Engineer: What is the target, and how does the starting design sit on it?

Analyst: The target is a Fic family protein from Enterobacteriaceae, possibly a single domain of it, and the design is an 87-residue minibinder. All the structures and outcomes here are computed, and none is measured.

Engineer: Here are the sequences.

Target: LEGKRVREPAKDIQEVRNAIRAYELMPGWHAANISDLLTAHKTLMTGLVDRPGALRGGNVGIYRGTQVIHMAPPAAQVPRLIADLLSWLEHTELHPLIASSVFHYEFEFIHPFADGNGRMGRLWQTLILSPWRQELAWLPVETLI

Starting binder: QSSAYESFLRLPNTLNDIFKKILKALDEGDDDELEELIEKMEKKIKRFIKELKDDDDDDDSYPALRAAESLLEAFELFVEIVKEENQ

The predicted pose of the binder on its target:
Amino acid sequence: LEGKRVREPAKDIQEVRNAIRAYELMPGWHAANISDLLTAHKTLMTGLVDRPGALRGGNVGIYRGTQVIHMAPPAAQVPRLIADLLSWLEHTELHPLIASSVFHYEFEFIHPFADGNGRMGRLWQTLILSPWRQELAWLPVETLI
Amino acid sequence: QSSAYESFLRLPNTLNDIFKKILKALDEGDDDELEELIEKMEKKIKRFIKELKDDDDDDDSYPALRAAESLLEAFELFVEIVKEENQ
């Protein structure tokens, strides 16, 4: 490597590697499948967090900077809330363009993981859009990286 | 506290209806109707984004803002694809 390139921290490189891997696996995932959702989180967060692929066990806040803007639902409710959201996604009559945005909002509101919810929400938006228009699948890659 | 959230909940059905009309206009080759509907949809999404940004104290606005911005990006890419296919 030339000495002019800024070296990324090891976590930044791992984040990029994880995102690339998630995109490689995404064609095999179904958006309404909870097992695939957990596998995707594991893929994105391996090497970055203590419990990749696991729903949160504790309460969390959603922050804008240092300010808590939302207290997420109690951890005990997360499995049911996610199951309800995935069932809604499976049965909605909204066009994928609109449904993906609603899913993204609801996913962020539930905040089902201890970390990585933003990346997961954007990845799932891509997954929901891709059967309709593959060209749109590239939007979240740019924001993930 | 919930005003942006309630607005976002009602907006999806409205946008869905407009988008289905866009798809119909595209299928029928009605270029004037297509252009009008595209402008209408962009305007509604951008207005909603502006309202969310102006509501700094709404605790629920951040997730809605992120979702609305992502929707706008996806819609505008769709419009670019349509313009290329119609050349």
């Amino acid at each position: 490597l030339e000495g002019k390139r800024v070296r990324e921290p090891a976590k930044d490189i791992q984040e990029v590697r994880n995102a690339i891997r998630a995109y490689e696996l995404m064609p095999g995932w179904h958006a309404a499948n909870i097992s695939d959702l957990l596998t995707a989180h594991k893929t994105l967060m391996t090497g970055l967090v203590d419990r990749p692929g696991a729903l949160r066990g504790g309460n969390v806040g959603i922050y804008r900077g240092t300010q808590v803007i939302h207290m997420a639902p109690p951890a005990a409710q997360v499995p049911r809330l996610i199951a309800d959201l995935l069932s809604w996604l499976e049965h909605t009559e909204l066009h994928p363009l609109i449904a993906s945005s609603v899913f993204h909002y609801e996913f962020e509101f539930i905040h089902p993981f201890a970390d990585g919810n933003g990346r997961m929400g954007r990845l799932w938006q891509t997954l929901i859009l891709s059967p309709w228009r593959q060209e749109l699948a590239w939007l979240p890659v740019e924001t993930l990286i | 506290q919930s005003s942006a959230y309630e607005s976002f909940l009602r907006l999806p059905n409205t946008l869905n209806d407009i988008f289905k009309k866009i798809l119909k206009a595209l299928d029928e080759g009605d270029d004037d109707e297509l252009e009008e509907l595209i402008e209408k949809m962009e305007k509604k999404i951008k207005r909603f984004i502006k309202e969310l940004k102006d509501d700094d104290d709404d605790d629920d606005s951040y997730p809605a803002l992120r979702a609305a911005e992502s929707l706008l990006e996806a819609f505008e890419l769709f419009v670019e694809i349509v313009k290329e296919e119609n050349q």

Analyst: The binder lays its first and third helices across a mostly helical site. Helix 1 covers the target's L94, H95, I98, V102 and Y105. Helix 3 runs from the target's I69, past Y105 and L97, to W132, forming salt bridges with E108 and R133.

Engineer: Take F19->H/K20->N in the binder's helix 1. F19 rests against the target's H95, L97 and W132, while K20 grazes E93.

Analyst: Predicted affinity falls sharply, and the mutant has no reliable placement on the target. Histidine is smaller and more polar than phenylalanine and probably suits this greasy patch poorly, though the K20 swap may contribute.

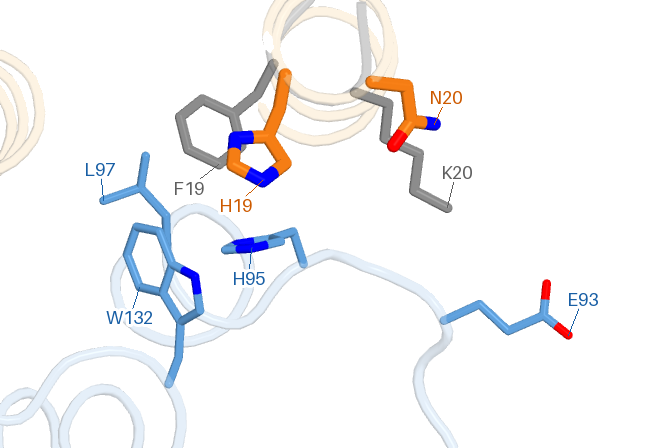
F19->H/K20->N laid onto the earlier design's pose near target E93, H95, L97 and W132, with old side chains gray, new ones orange and target residues blue. Only one of the repeated predictions is pictured each time, with dashes for its possible hydrogen bonds; the text follows the consensus of the predictions, so the two can differ.

Engineer: What about A74->I/F78->L in helix 3? A74 lies loosely among target leucines, and F78 leans on W132.

Analyst: That is predicted to weaken binding. I74 reaches the target's L97 and Q125, and L78 touches W132 and L144, but the binder's L77, I81 and E85 lose contacts, including the R133 salt bridge. The reshaped surface may unseat that end of the helix.

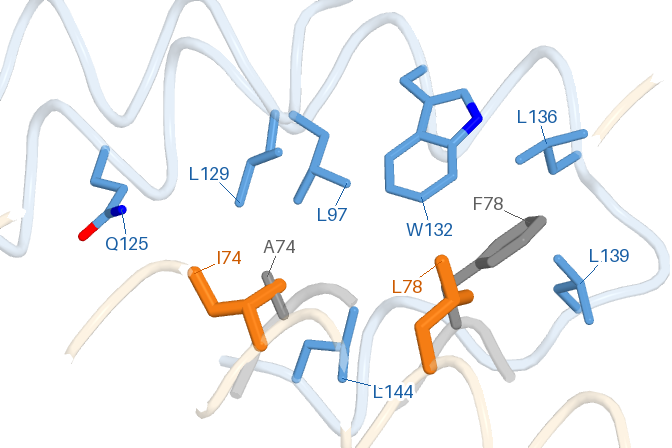
A74->I/F78->L with target L97, Q125, W132 and L144.

Engineer: And F75->H/F78->Y? These rings contact the target's L97 and W132, respectively.

Analyst: Predicted affinity is lower. Y78 stays against W132, but H75 finds no lasting partner. A polar ring beside leucine is the likelier problem.

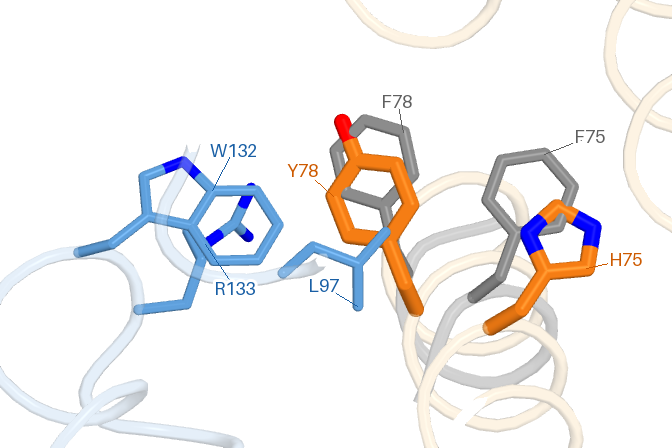
F75->H/F78->Y with target L97, W132 and R133.

Engineer: Consider D60->N/L71->V in the same helix. D60 brushes the target's H70, Y105 and F109, and L71 sits against L97 and S101.

Analyst: It is computed to be strongly unfavorable. N60 stays peripheral, V71 keeps S101 but misses L97, and the binder's A67 loses its backbone hydrogen bond to S101. Valine may be too short, although the lost charge at 60 could also matter.

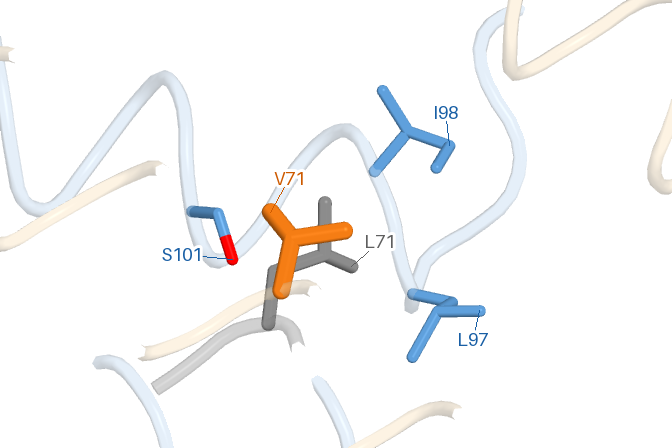
L71->V with target L97, I98 and S101.

Engineer: How about D56->P/P63->F? D56, in a loop, hydrogen-bonds through its backbone to the target's R64, and P63, early in helix 3, touches Y105.

Analyst: Predicted affinity rises, so both swaps carry forward in the best design so far. P56 keeps the backbone bond, while F63 nestles among the target's I62, H70, Y105, E108 and F109. The binder's Y5 and D59 gain hydrogen bonds to E106 and H70. Filling that aromatic-rich pocket is the probable reason, though proline may also steady the loop.

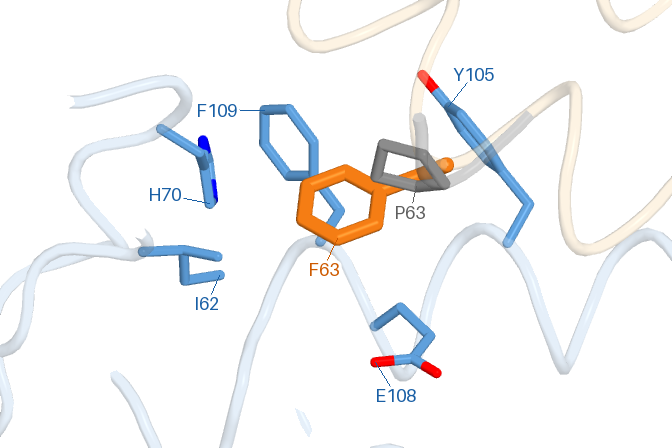
P63->F with target I62, H70, Y105, E108 and F109.

Engineer: On that design, what does D60->N/F75->R do? D60 now hydrogen-bonds to the target's Y105, and F75 contacts L97.

Analyst: It is predicted to weaken binding greatly, leaving no trustworthy pose. Arginine puts a charge beside a leucine, and asparagine may accept the tyrosine's hydrogen bond less well. Their effects cannot be separated.

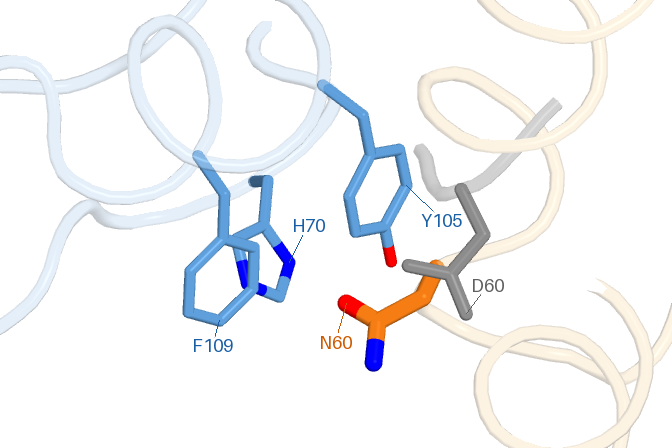
D60->N with target H70, Y105 and F109.

Engineer: Take A67->N/S70->T in helix 3. A67 touches the target's Y105 and bonds to S101 through its backbone, while S70 hydrogen-bonds to R122.

Analyst: Predicted affinity falls. N67 adds hydrogen bonds to the target's H104 and the Y105 backbone, but T70 loses R122 and only skims Q125. The binder's Y5 also lets go of E106. The new bonds may not repay those losses and the cost of burying an amide.

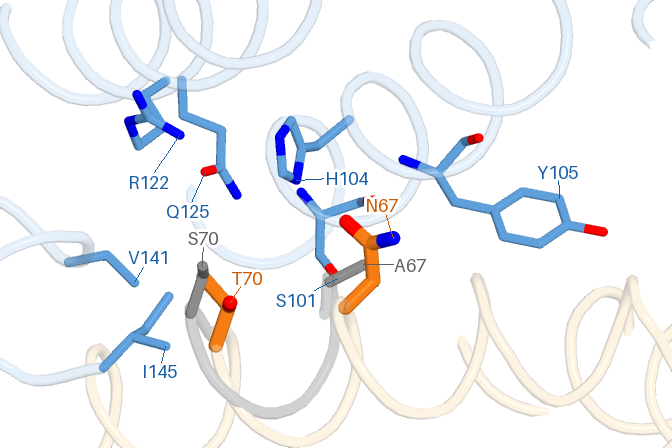
A67->N/S70->T with target S101, H104, Y105, R122 and Q125.

Engineer: What of L15->G/F75->M? L15, in helix 1, grazes the target's I98, and F75 rests on L97.

Analyst: Predicted affinity is much lower, and the binder's placement becomes uncertain. Glycine tends to destabilize helices, and methionine lacks a rigid ring, so the binder's own fold may suffer.

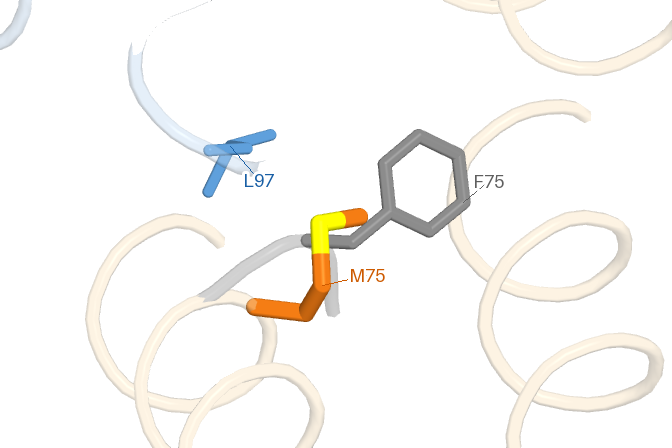
F75->M with target L97.

Engineer: And F19->Y/F78->L? Both phenylalanines touch the target's W132, and F19 also meets H95 and L97.

Analyst: This is computed to be highly unfavorable, with no dependable pose. The added hydroxyl may not fit at 19, and leucine removes an aromatic partner for W132. Both positions have been changed in other losing mutants, so either could be responsible.

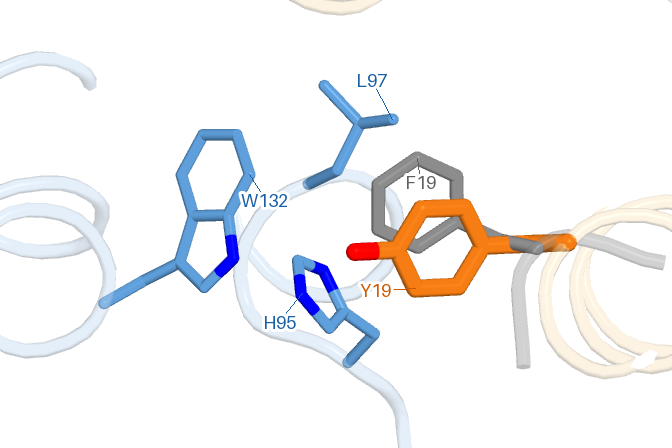
F19->Y with target H95, L97 and W132.

Engineer: Consider A67->I/A68->Y. A67 has its contacts with the target's S101 and Y105, and A68 is just within reach of S101.

Analyst: That is predicted to weaken binding. I67 touches S101, H104 and Y105 but loses the backbone bond, and Y68 makes no stable contact. The binder's L71 and F75 slip off S101 and L97, suggesting that the bulk pushes helix 3 away.

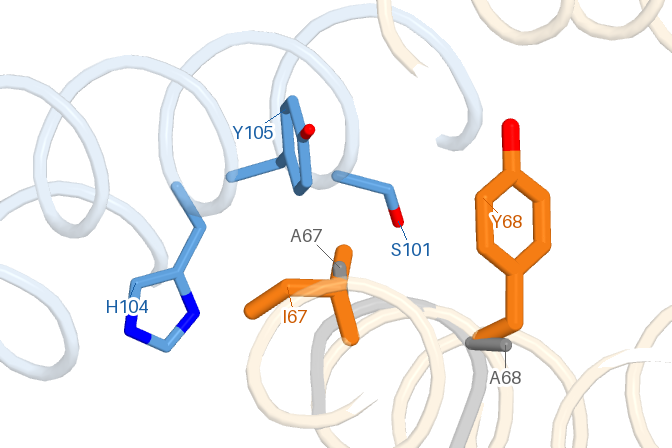
A67->I/A68->Y with target S101, H104 and Y105.

Engineer: How does Y5->K/E73->V fare? Y5, in helix 1, touches the target's Y105 and hydrogen-bonds to E106, while E73, in helix 3, forms a salt bridge with R122.

Analyst: Predicted affinity is about unchanged, and the swaps are not kept. K5 only brushes Y105, and V73 only brushes L144. The contacts don't explain why so little is lost, but those interactions appear dispensable.

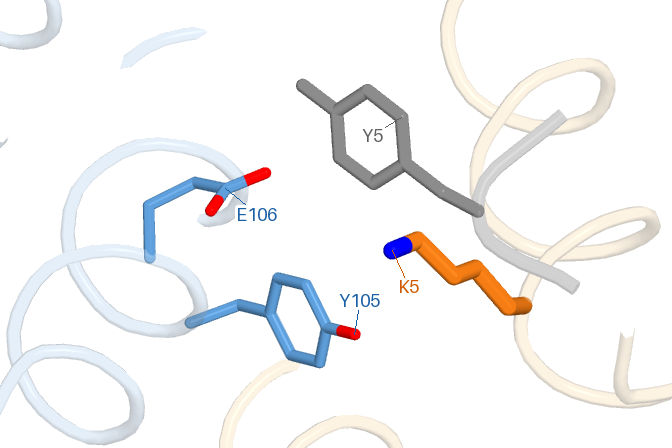
Y5->K with target Y105 and E106.

Engineer: What about Y5->L/L71->H, with Y5 on the target's Y105 and E106, and L71 on L97 and S101?

Analyst: Predicted affinity drops steeply, and no convincing pose remains. Since position 5 tolerates lysine, suspicion falls on the polar histidine at 71, where valine also belongs to a much poorer mutant.

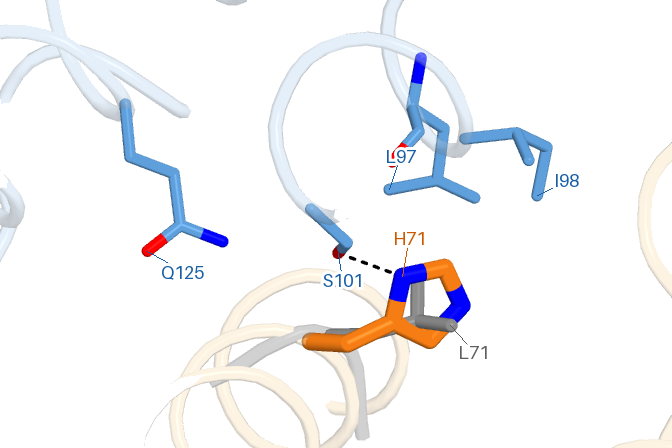
L71->H with target L97, I98, S101 and Q125.

Engineer: Take L23->E/R66->S. L23, in helix 1, hardly reaches the target's H95, and R66, in helix 3, forms a salt bridge with E108.

Analyst: This is predicted to strengthen binding and becomes the best design so far, with both swaps kept. E23 hydrogen-bonds to the target's H95 and W132, while S66 gives up the bridge and lightly touches H104. A carboxylate suits those ring NH groups, which plausibly outweighs the lost bridge.

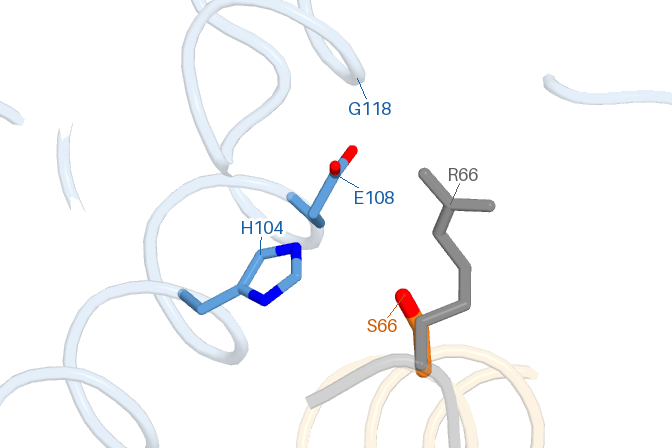
R66->S with target H104, E108 and G118.

Engineer: And E23->N/Y62->H? E23 holds the target's H95 and W132, and Y62, in helix 3, lies against I69.

Analyst: Predicted affinity is lower. H62 still contacts I69, but N23 loses both hydrogen bonds. That points to glutamate's reach and charge, although the smaller ring at 62 may share the blame.

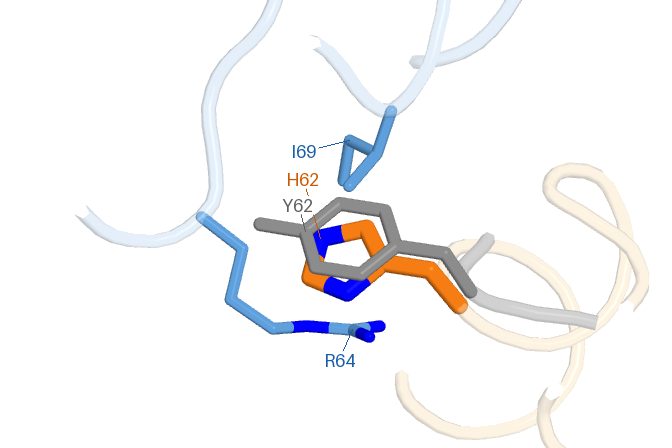
Y62->H with target R64 and I69.

Engineer: What does N16->S/D60->W do? N16, in helix 1, touches the target's L94 and I98 and bonds to the H95 backbone, while D60 bonds to Y105.

Analyst: Predicted affinity holds roughly level, and neither swap is kept. S16 preserves those contacts, while W60 merely grazes Y105. New contacts from the binder's P12, L15 and K20 may compensate, and the bond from D60 seems not to be essential.

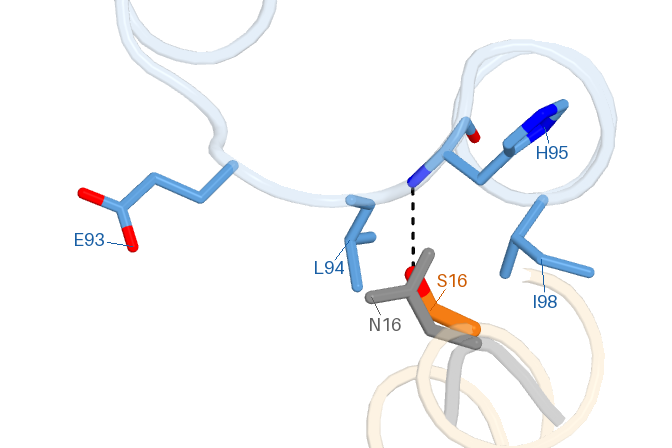
N16->S with target E93, L94, H95 and I98.

Engineer: Consider P12->M/F78->Y. P12, in helix 1, touches the target's V102, and F78 now meets W132 and R133.

Analyst: Predicted affinity is higher, and both swaps join the best design so far. M12 spans the target's I98 and V102, Y78 keeps W132, and the binder's S66 gains a hydrogen bond to E108, although F75 leaves L97. Methionine probably covers the nonpolar patch better and suits a helix better than proline. Y78 also appears in a losing mutant, so its own contribution is unclear.

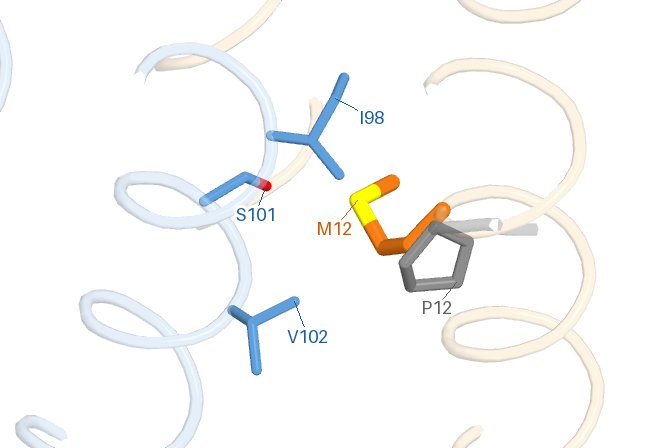
P12->M with target I98, S101 and V102.

Engineer: How about L9->M/N16->Q in helix 1? L9 has no persistent contact, and N16 meets the target's L94, I98 and H95 backbone.

Analyst: The pair is computed to be about neutral and is not kept. M9 reaches V102, while Q16 retains L94 and the backbone bond but loses I98. The gain and loss may cancel.

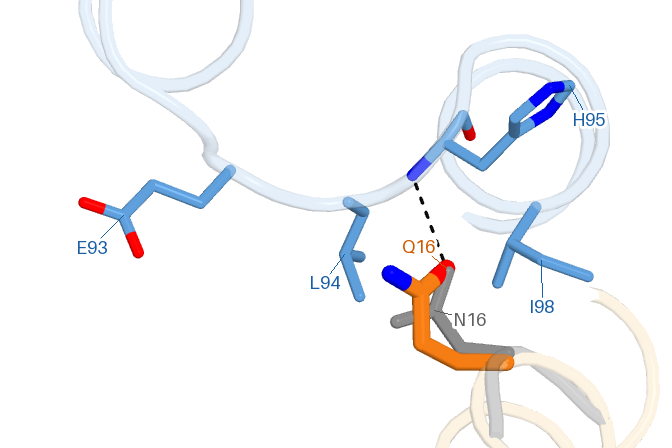
N16->Q with target E93, L94, H95 and I98.

Engineer: Which design is best overall?

Analyst: The one carrying P12->M/L23->E/D56->P/P63->F/R66->S/F78->Y. Its predicted affinity is far higher than the starting design's, and its interface is modelled with confidence.

Final binder: QSSAYESFLRLMNTLNDIFKKIEKALDEGDDDELEELIEKMEKKIKRFIKELKDDPDDDDSYFALSAAESLLEAFELYVEIVKEENQ

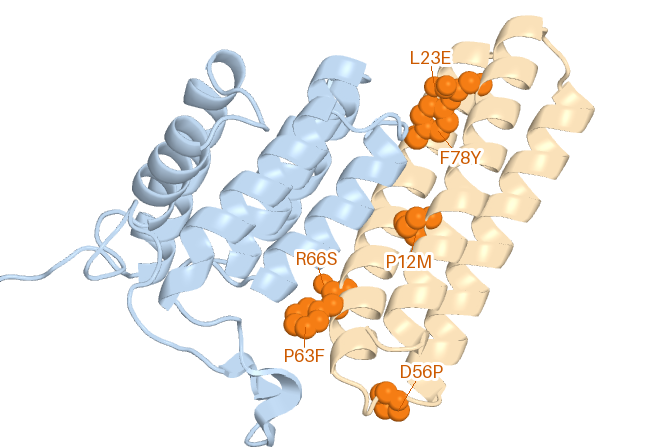
The whole final complex, with the target pale blue, the binder pale orange and the side chains that differ from the start as orange spheres.

Engineer: So what does this target want from a binder?

Analyst: The predictions favor nonpolar coverage with well-placed hydrogen bonds, though paired swaps leave individual credit uncertain. On binder helix 1, that means methionine at 12 over the target's I98 and V102, phenylalanine at 19 against H95, L97 and W132, and glutamate at 23 bonding to H95 and W132. Position 16 accepts several polar side chains that reach the H95 backbone.

On binder helix 3, they favor phenylalanine at 63 in the pocket by the target's Y105 and F109, small residues at 67 and 68, serine at 70 toward R122, leucine at 71 against L97, and an aromatic at 78 beside W132. Every mutant replacing the binder's F75 fares worse, although its target contact is absent in the final design. The salt bridges from binder positions 66 and 73 appear expendable.

The predictions argue against polar groups at binder positions 19, 71 and 75, shortening 23 or 71, bulk at 67, 68 or 74, and glycine within helix 1.